Side-chain replacements in a nanobody against a Cytobacillus sulfotransferase family protein

Target, a sulfotransferase family protein from Cytobacillus: MTKRMPEIVAKNMMMPFYIPLFSTNFPYVLLWVPKNGCTIVNKWFMYHIGAAGDLSQLNVEMTHNYREFVLRKRSGYDVELKEELLNGEKPIVKIVRNPYRRAVSSFYHALSGDWLIKQLGSTVLEGMSFTSYLLKLKSFGESIHELDKHIAPQYTIGEEQTPIHYVRLENLQHELMDLERIAGLKASPMNEIARSSHHFSSRMKLEGDYANRVISFVYDEDLPTVNSLLNEETKALVEEIFAVDLHFYGYKLGEY

Starting nanobody, numbered sequentially along the chain: QVQLQESGGGLVQAGGSLRLSCAASGTTVSISNMGWYRQAPGKERELVASILTGGYKVYADSVKGRFTISRDNAKNTVYLQMNSLKPEDTAVYYCAVSEFGRPRGGTLEVYWGQGTQVTVSS

Here is the predicted structure of the unmutated complex.
């Protein structure tokens, strides 16, 4: 029987900390990437496998704990998932996001914690501008794919070698409902599932030209909007750095 | 441009069998999600069986063990073998197709056939 992908590609999809969501009784294998609606996608998965319980009580920490300490610790999970990726019949689904919007979300994530921002040459107290953040990312060249997935491109090396259905975060609820209909899954209470989620959006109020303004989470209570960080220079940098995401996932240049 | 032609419906006694066929043009069944749905009078349309891209099969609980979905890629045709038919299986049966987005994603379009009547007499 011909494998549907090379073993190295399946290994790339099964990266530590970002292991695909899989269950025998679920009709899809879900590939997820940080900053691409992970909480909603995890709640949706948990609902359909009967692990969600009372959705009104299900929070970000509970979804993380289920994935990391229940799901992936189940005996045989990695072996069964690998077999499904290589030889299975379940469609592989990946949630992707507009690279301009994701770059801003990743920038704010990097500013929020010492671990990541120190690798970019700064501290939480010093902060960074969006322009200097992007220039630092550009300096990694091809090694950008080895960075933490919160800031690395969404593309997984080799994923073009197997059919994958892409779900866009910008239309996530509608597209998840489509997957329910096609596979005969019970319609989920999407309003409850989607209620999680807006880490930085309530703070993103500043309009203007902020791409070169140094931003620090310690000192800045209000944050620039996506439009206030994207000018001709920073859009060009996003387009250069995340060219593979724009091209491969079919996002139009300049549209966010 | 996508066209679905259903055939094989009719009147059958309870306990009997029928095989529905759905010939497709303008789409390739081997890389599509193909499904059979049914709608009884006064009820909403419901999924009966689906064969997803890659070959994964899904069945409604009410038909598991009695109905089998399959496809013939050479004939670009999907089948629903219905055995042990019951009066409650009486409905108009519709073939439907959708293609998952190419590598670049997209909204799923669903195309429907005209339907074929299945009547199961007691």

All structures and binding outcomes here are computed predictions, not measurements.

1. Briefly, what do methionine in place of Leu52 and threonine in place of Gly105 do to binding? Prediction: they impair it greatly. In the starting design, Leu52 in CDR2 rests against target Pro91 and Ile182, while Gly105 in CDR3 grazes target Tyr166. The variant cannot be placed reliably on the target, and neither replacement can be blamed alone.

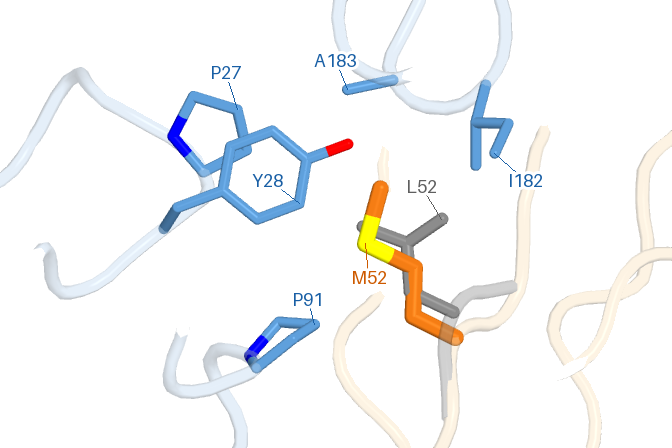
Methionine (orange) in place of Leu52 (gray), with target residues in blue, including Pro91 and Ile182. The close-ups each come from a single predicted structure, whose polar contacts are dashed; the description keeps to bonds found in a majority of the models.

2. Does glycine in place of Pro103 make a stronger binder, a weaker binder, or no change? Prediction: essentially no change. This CDR3 proline brushes target Tyr166, Phe248 and Tyr249, whereas glycine makes no lasting contact. Elsewhere, binder Leu47 reaches target Gly184 and binder Thr53 leaves target Pro91. The starting design remains the running best.

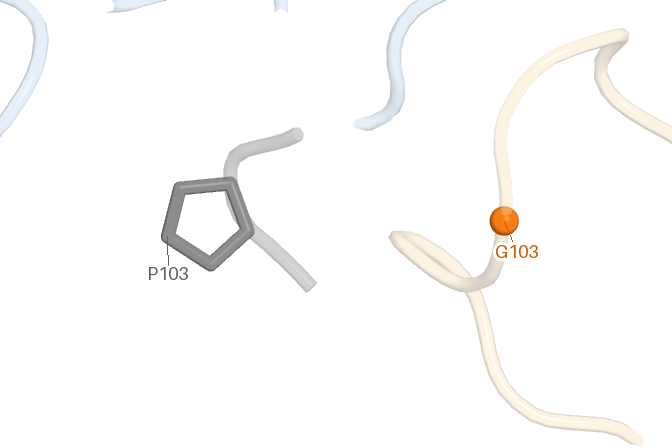
Glycine in place of Pro103, with the old binder laid onto the new pose.

3. Do tryptophan in place of Val58 and tyrosine in place of Arg104 weaken or strengthen binding? Prediction: they weaken it sharply. Val58 in CDR2 touches target Ala183. Arg104 in CDR3 lies against target Tyr249 and Gly250, its backbone hydrogen-bonded to target Arg168. The variant has no dependable pose; either aromatic ring may fit poorly.

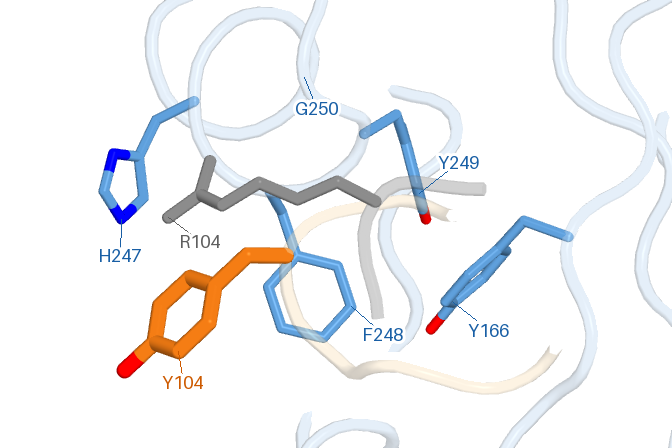
Tyrosine in place of Arg104, near target Tyr166 and His247 through Gly250.

4. Do arginine in place of Gly54 and isoleucine in place of Leu108 help or hurt? Prediction: they help, and both enter the running best. Gly54 in CDR2 only skims target Glu89. Arginine lies along target Glu89 through Ile92 and hydrogen-bonds to the backbone of target Glu84, Leu85, Gly88 and Lys90, where a helix ends. Exposed carbonyls at such sites suit its positive charge. In CDR3, Ile108 keeps leucine's contacts with target Asp178 and Ile182, adding His165 and a backbone hydrogen bond to Asp178. Arginine looks the likelier contributor, but is not tested alone.

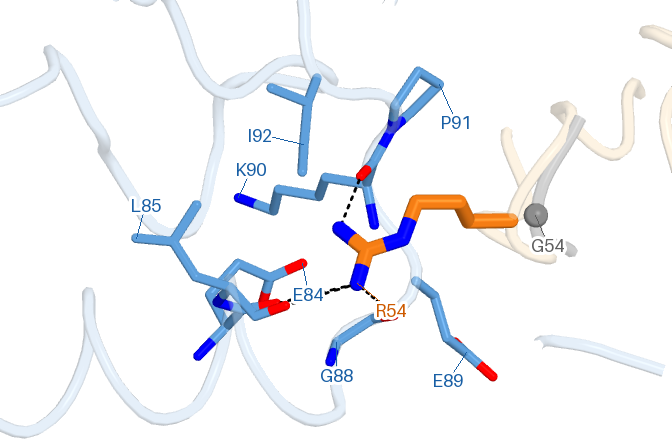
Arginine in place of Gly54, with target Glu84, Leu85 and Gly88 through Ile92.

5. Can arginine in place of Phe100 be regarded as beneficial for engaging the target? Prediction: no, it is highly detrimental. This CDR3 phenylalanine sits among target Tyr28, Pro91, His165, Leu179 and Ile182. With arginine no convincing pose emerges, probably because this largely nonpolar pocket accommodates a charge poorly.

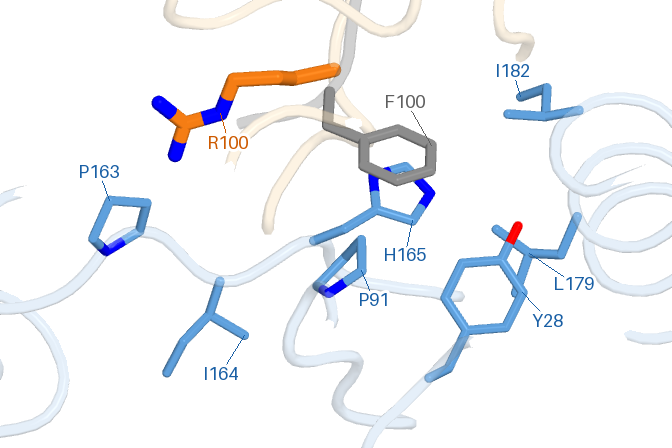
Arginine in place of Phe100, laid onto the earlier pose beside target Tyr28, Pro91, His165, Leu179 and Ile182.

6. What does histidine in place of Tyr56 do to affinity? Prediction: it reduces it greatly. At this CDR2 position, both rings contact target Pro27, Glu89 and Lys90, and a hydrogen bond between the backbone and that of Glu89 persists. Binder Pro103 loses target Tyr166, but the contacts hardly explain so large a drop.

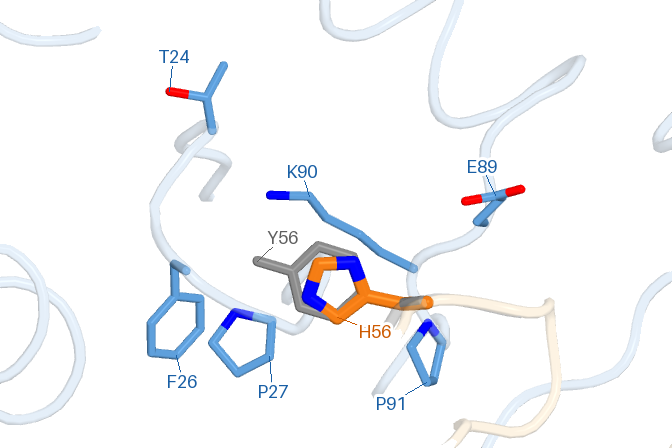
Histidine in place of Tyr56, near target Pro27, Glu89 and Lys90.

7. Briefly, how does glycine in place of Arg102 affect binding? Prediction: it improves it, and Gly102 joins the running best. Either residue in this CDR3 position only grazes target Tyr166, and binder Ile108 loses its packing against target Asp178. The contacts do not account for the gain.

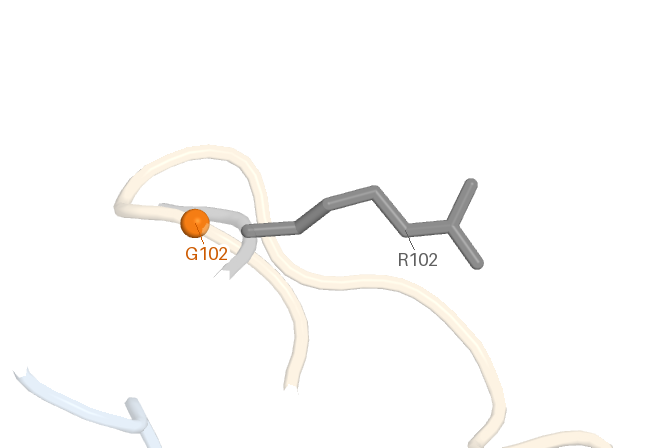
Glycine in place of Arg102.

8. Do valine in place of Asn33, leucine in place of Ile108 and threonine in place of Val110 give a stronger binder, a weaker binder, or no change? Prediction: a stronger binder, so all three carry forward. Val33 in CDR1 meets target Ile182 as asparagine does, but with a nonpolar surface. The restored Leu108 keeps target Ile182 and trades His165 for Asp178. Thr110 in CDR3 hydrogen-bonds to target Arg181, where valine has no stable partner. Some contacts lapse, including binder Leu52 with target Ile182 and binder Phe100 with target Pro91. No single replacement can take the credit.

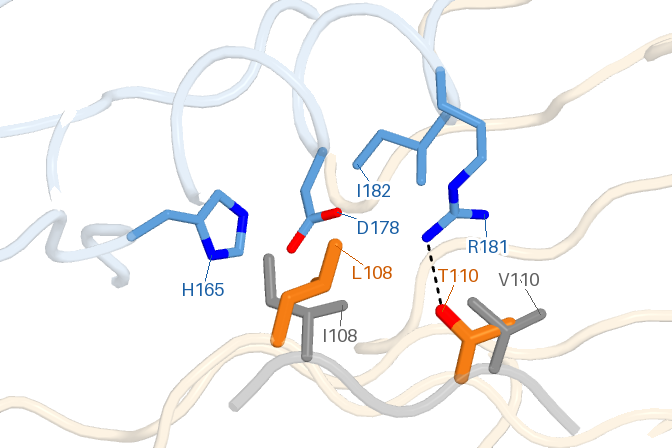
Leucine in place of Ile108 and threonine in place of Val110, with target His165, Asp178, Arg181 and Ile182.

9. Do threonine in place of Val58 and arginine in place of Thr107 weaken or strengthen binding? Prediction: they strengthen it, giving a new running best. Thr58 keeps valine's contact with target Ala183 and adds a hydrogen bond to its backbone. In CDR3, Thr107 merely brushes target Asn171 and Glu175, whereas arginine rests on target His174 and forms a salt bridge with Asp178. Either new polar interaction could contribute.

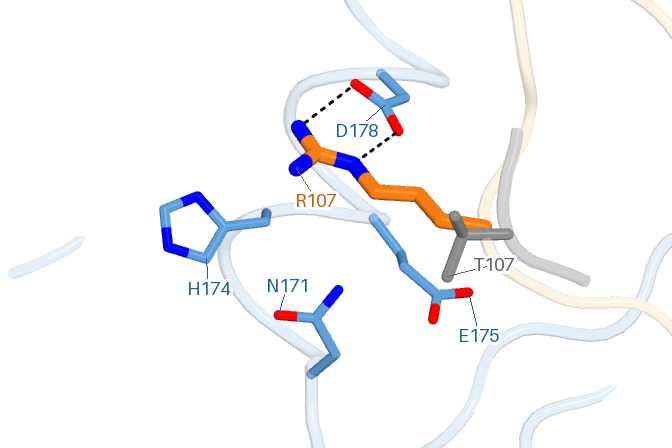
Arginine in place of Thr107, with target Asn171, His174, Glu175 and Asp178.

10. Does serine in place of Gly105 help or hurt? Prediction: neither, so glycine stays. Both residues hydrogen-bond to target Arg168 through their backbone, which may be why the small added side chain matters little.

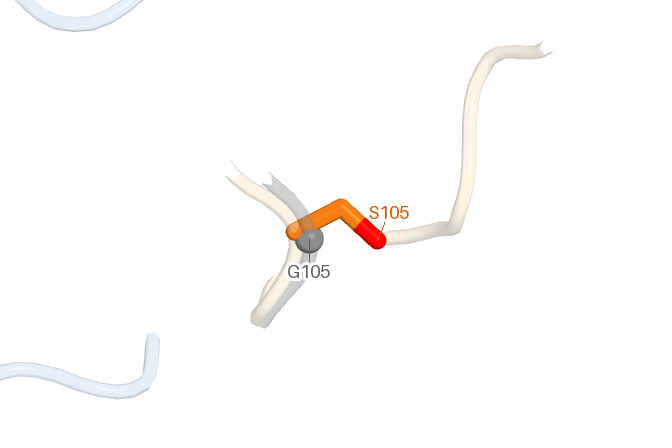
Serine in place of Gly105.

11. Can phenylalanine in place of Arg104 and tyrosine in place of Leu108 be regarded as beneficial? Prediction: no, they are highly detrimental. Phe104 contacts target Tyr166 and Phe248 through Gly250, and its backbone bonds to Arg168, but arginine's hydrogen bonds to target His247 disappear. Tyr108 touches target Asp178 and Ile182, where leucine now touches His165 and Ile182. Binder Tyr37 loses its bond to target Arg181, and binder Arg54 loses target Glu84 and Leu85 while nearing the like charge of target Arg4. These scattered losses may outweigh the added packing.

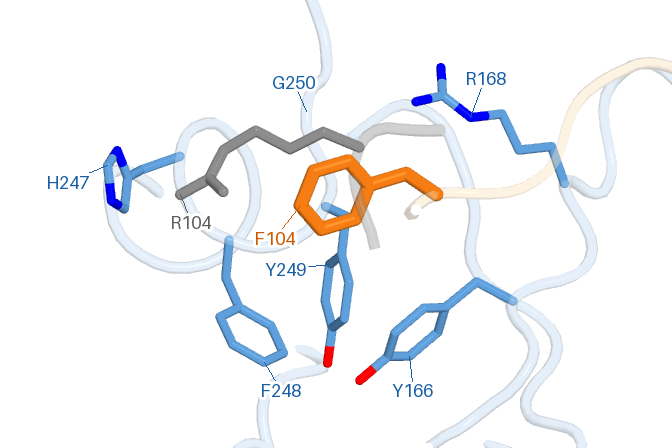
Phenylalanine in place of Arg104, with target Tyr166, Arg168 and His247 through Gly250.

12. What do serine in place of Thr28, serine in place of Gly105 and glycine in place of Arg107 do to affinity? Prediction: they reduce it. Position 28 in CDR1 has no lasting contact either way, and Ser105 here loses the backbone bond to target Arg168. Gly107 gives up target His174 and the Asp178 salt bridge. Since Ser105 alone is neutral, removing Arg107 is the likeliest cause, though it is not isolated.

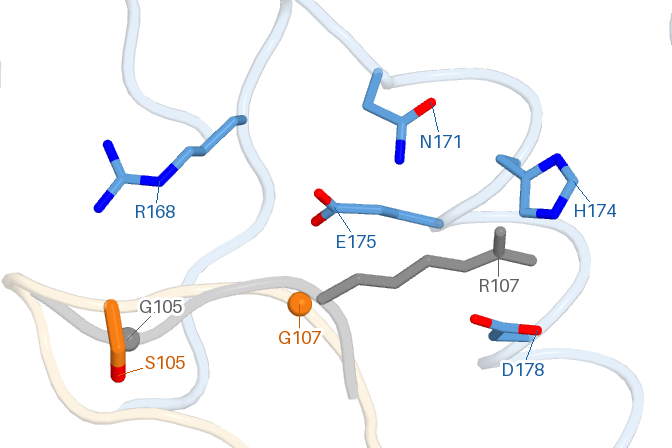
Glycine in place of Arg107 and serine in place of Gly105, near target Arg168, His174 and Asp178.

13. Briefly, what do asparagine in place of Ser32 and lysine in place of Glu109 do to binding? Prediction: they impair it severely. Neither position, in CDR1 and CDR3 respectively, holds a target contact before or after. Binder Arg54 loses its bonds to target Glu84 and Leu85 and approaches target Arg4, while binder Leu52 leaves target Ala183, suggesting an indirect effect.

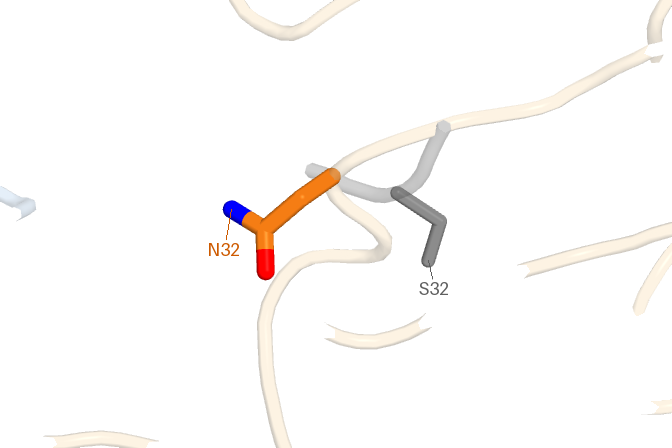
Asparagine in place of Ser32.

14. Does asparagine in place of Ser32, alone, make a stronger binder, a weaker binder, or no change? Prediction: a much weaker binder. Ser32 has no regular partner on the target, yet the variant cannot be positioned with confidence. Contacts do not explain this; serine may support the loop's shape. Asn32 could therefore suffice for the previous loss, leaving the effect of Lys109 unknown.

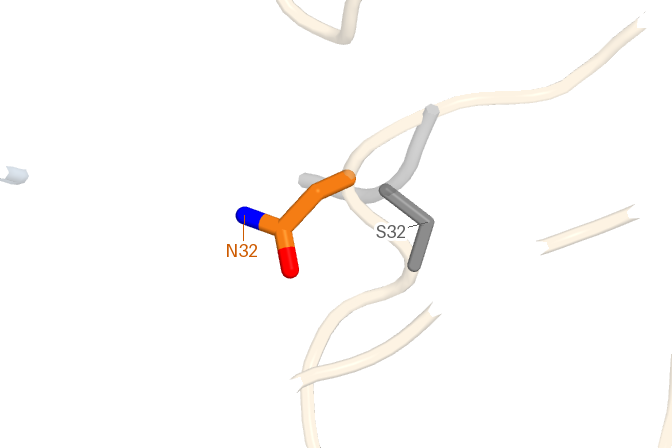
Asparagine in place of Ser32, with the variant laid onto the earlier pose.

The overall best is variant 9, predicted to be far better than the start, with a confidently modelled interface. It carries Val33, Arg54, Thr58, Gly102, Arg107 and Thr110.

Final nanobody: QVQLQESGGGLVQAGGSLRLSCAASGTTVSISVMGWYRQAPGKERELVASILTRGYKTYADSVKGRFTISRDNAKNTVYLQMNSLKPEDTAVYYCAVSEFGGPRGGRLETYWGQGTQVTVSS

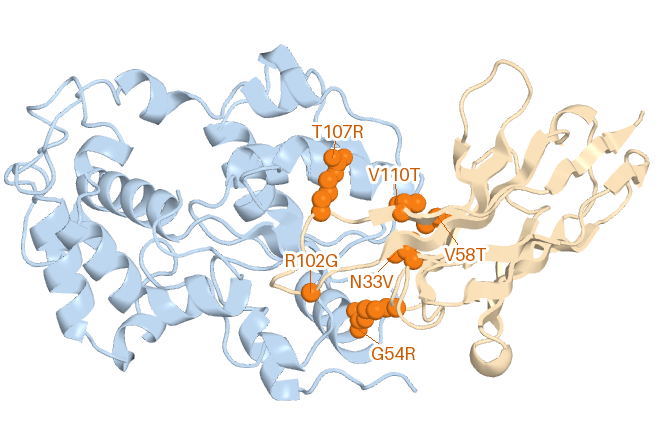
The final complex, with the target pale blue, the binder pale orange and side chains that differ from the start as orange spheres.

The predictions favor a nonpolar center ringed by polar contacts. Binder Val33, Leu52, Phe100 and Leu108 cover target Pro91, His165, Ile182 and Ala183, while binder Tyr56 lies against target Pro27, Glu89 and Lys90. Arginines suit position 54, for the target backbone around Glu84 to Lys90; position 104, for target His247; and position 107, for target Asp178. Hydroxyl side chains link binder Ser50 and Thr58 to the backbone of target Ile182 and Ala183, and binder Tyr37 and Thr110 to target Arg181. Glycine is preferred to arginine at binder position 102, and glycine or serine serves at 105, whose backbone meets target Arg168.

In the binder, the predictions argue against arginine at 100, histidine at 56 and asparagine at 32. Aromatic rings at 104 and loss of Arg107 also look unfavorable, although that evidence comes only from combined replacements.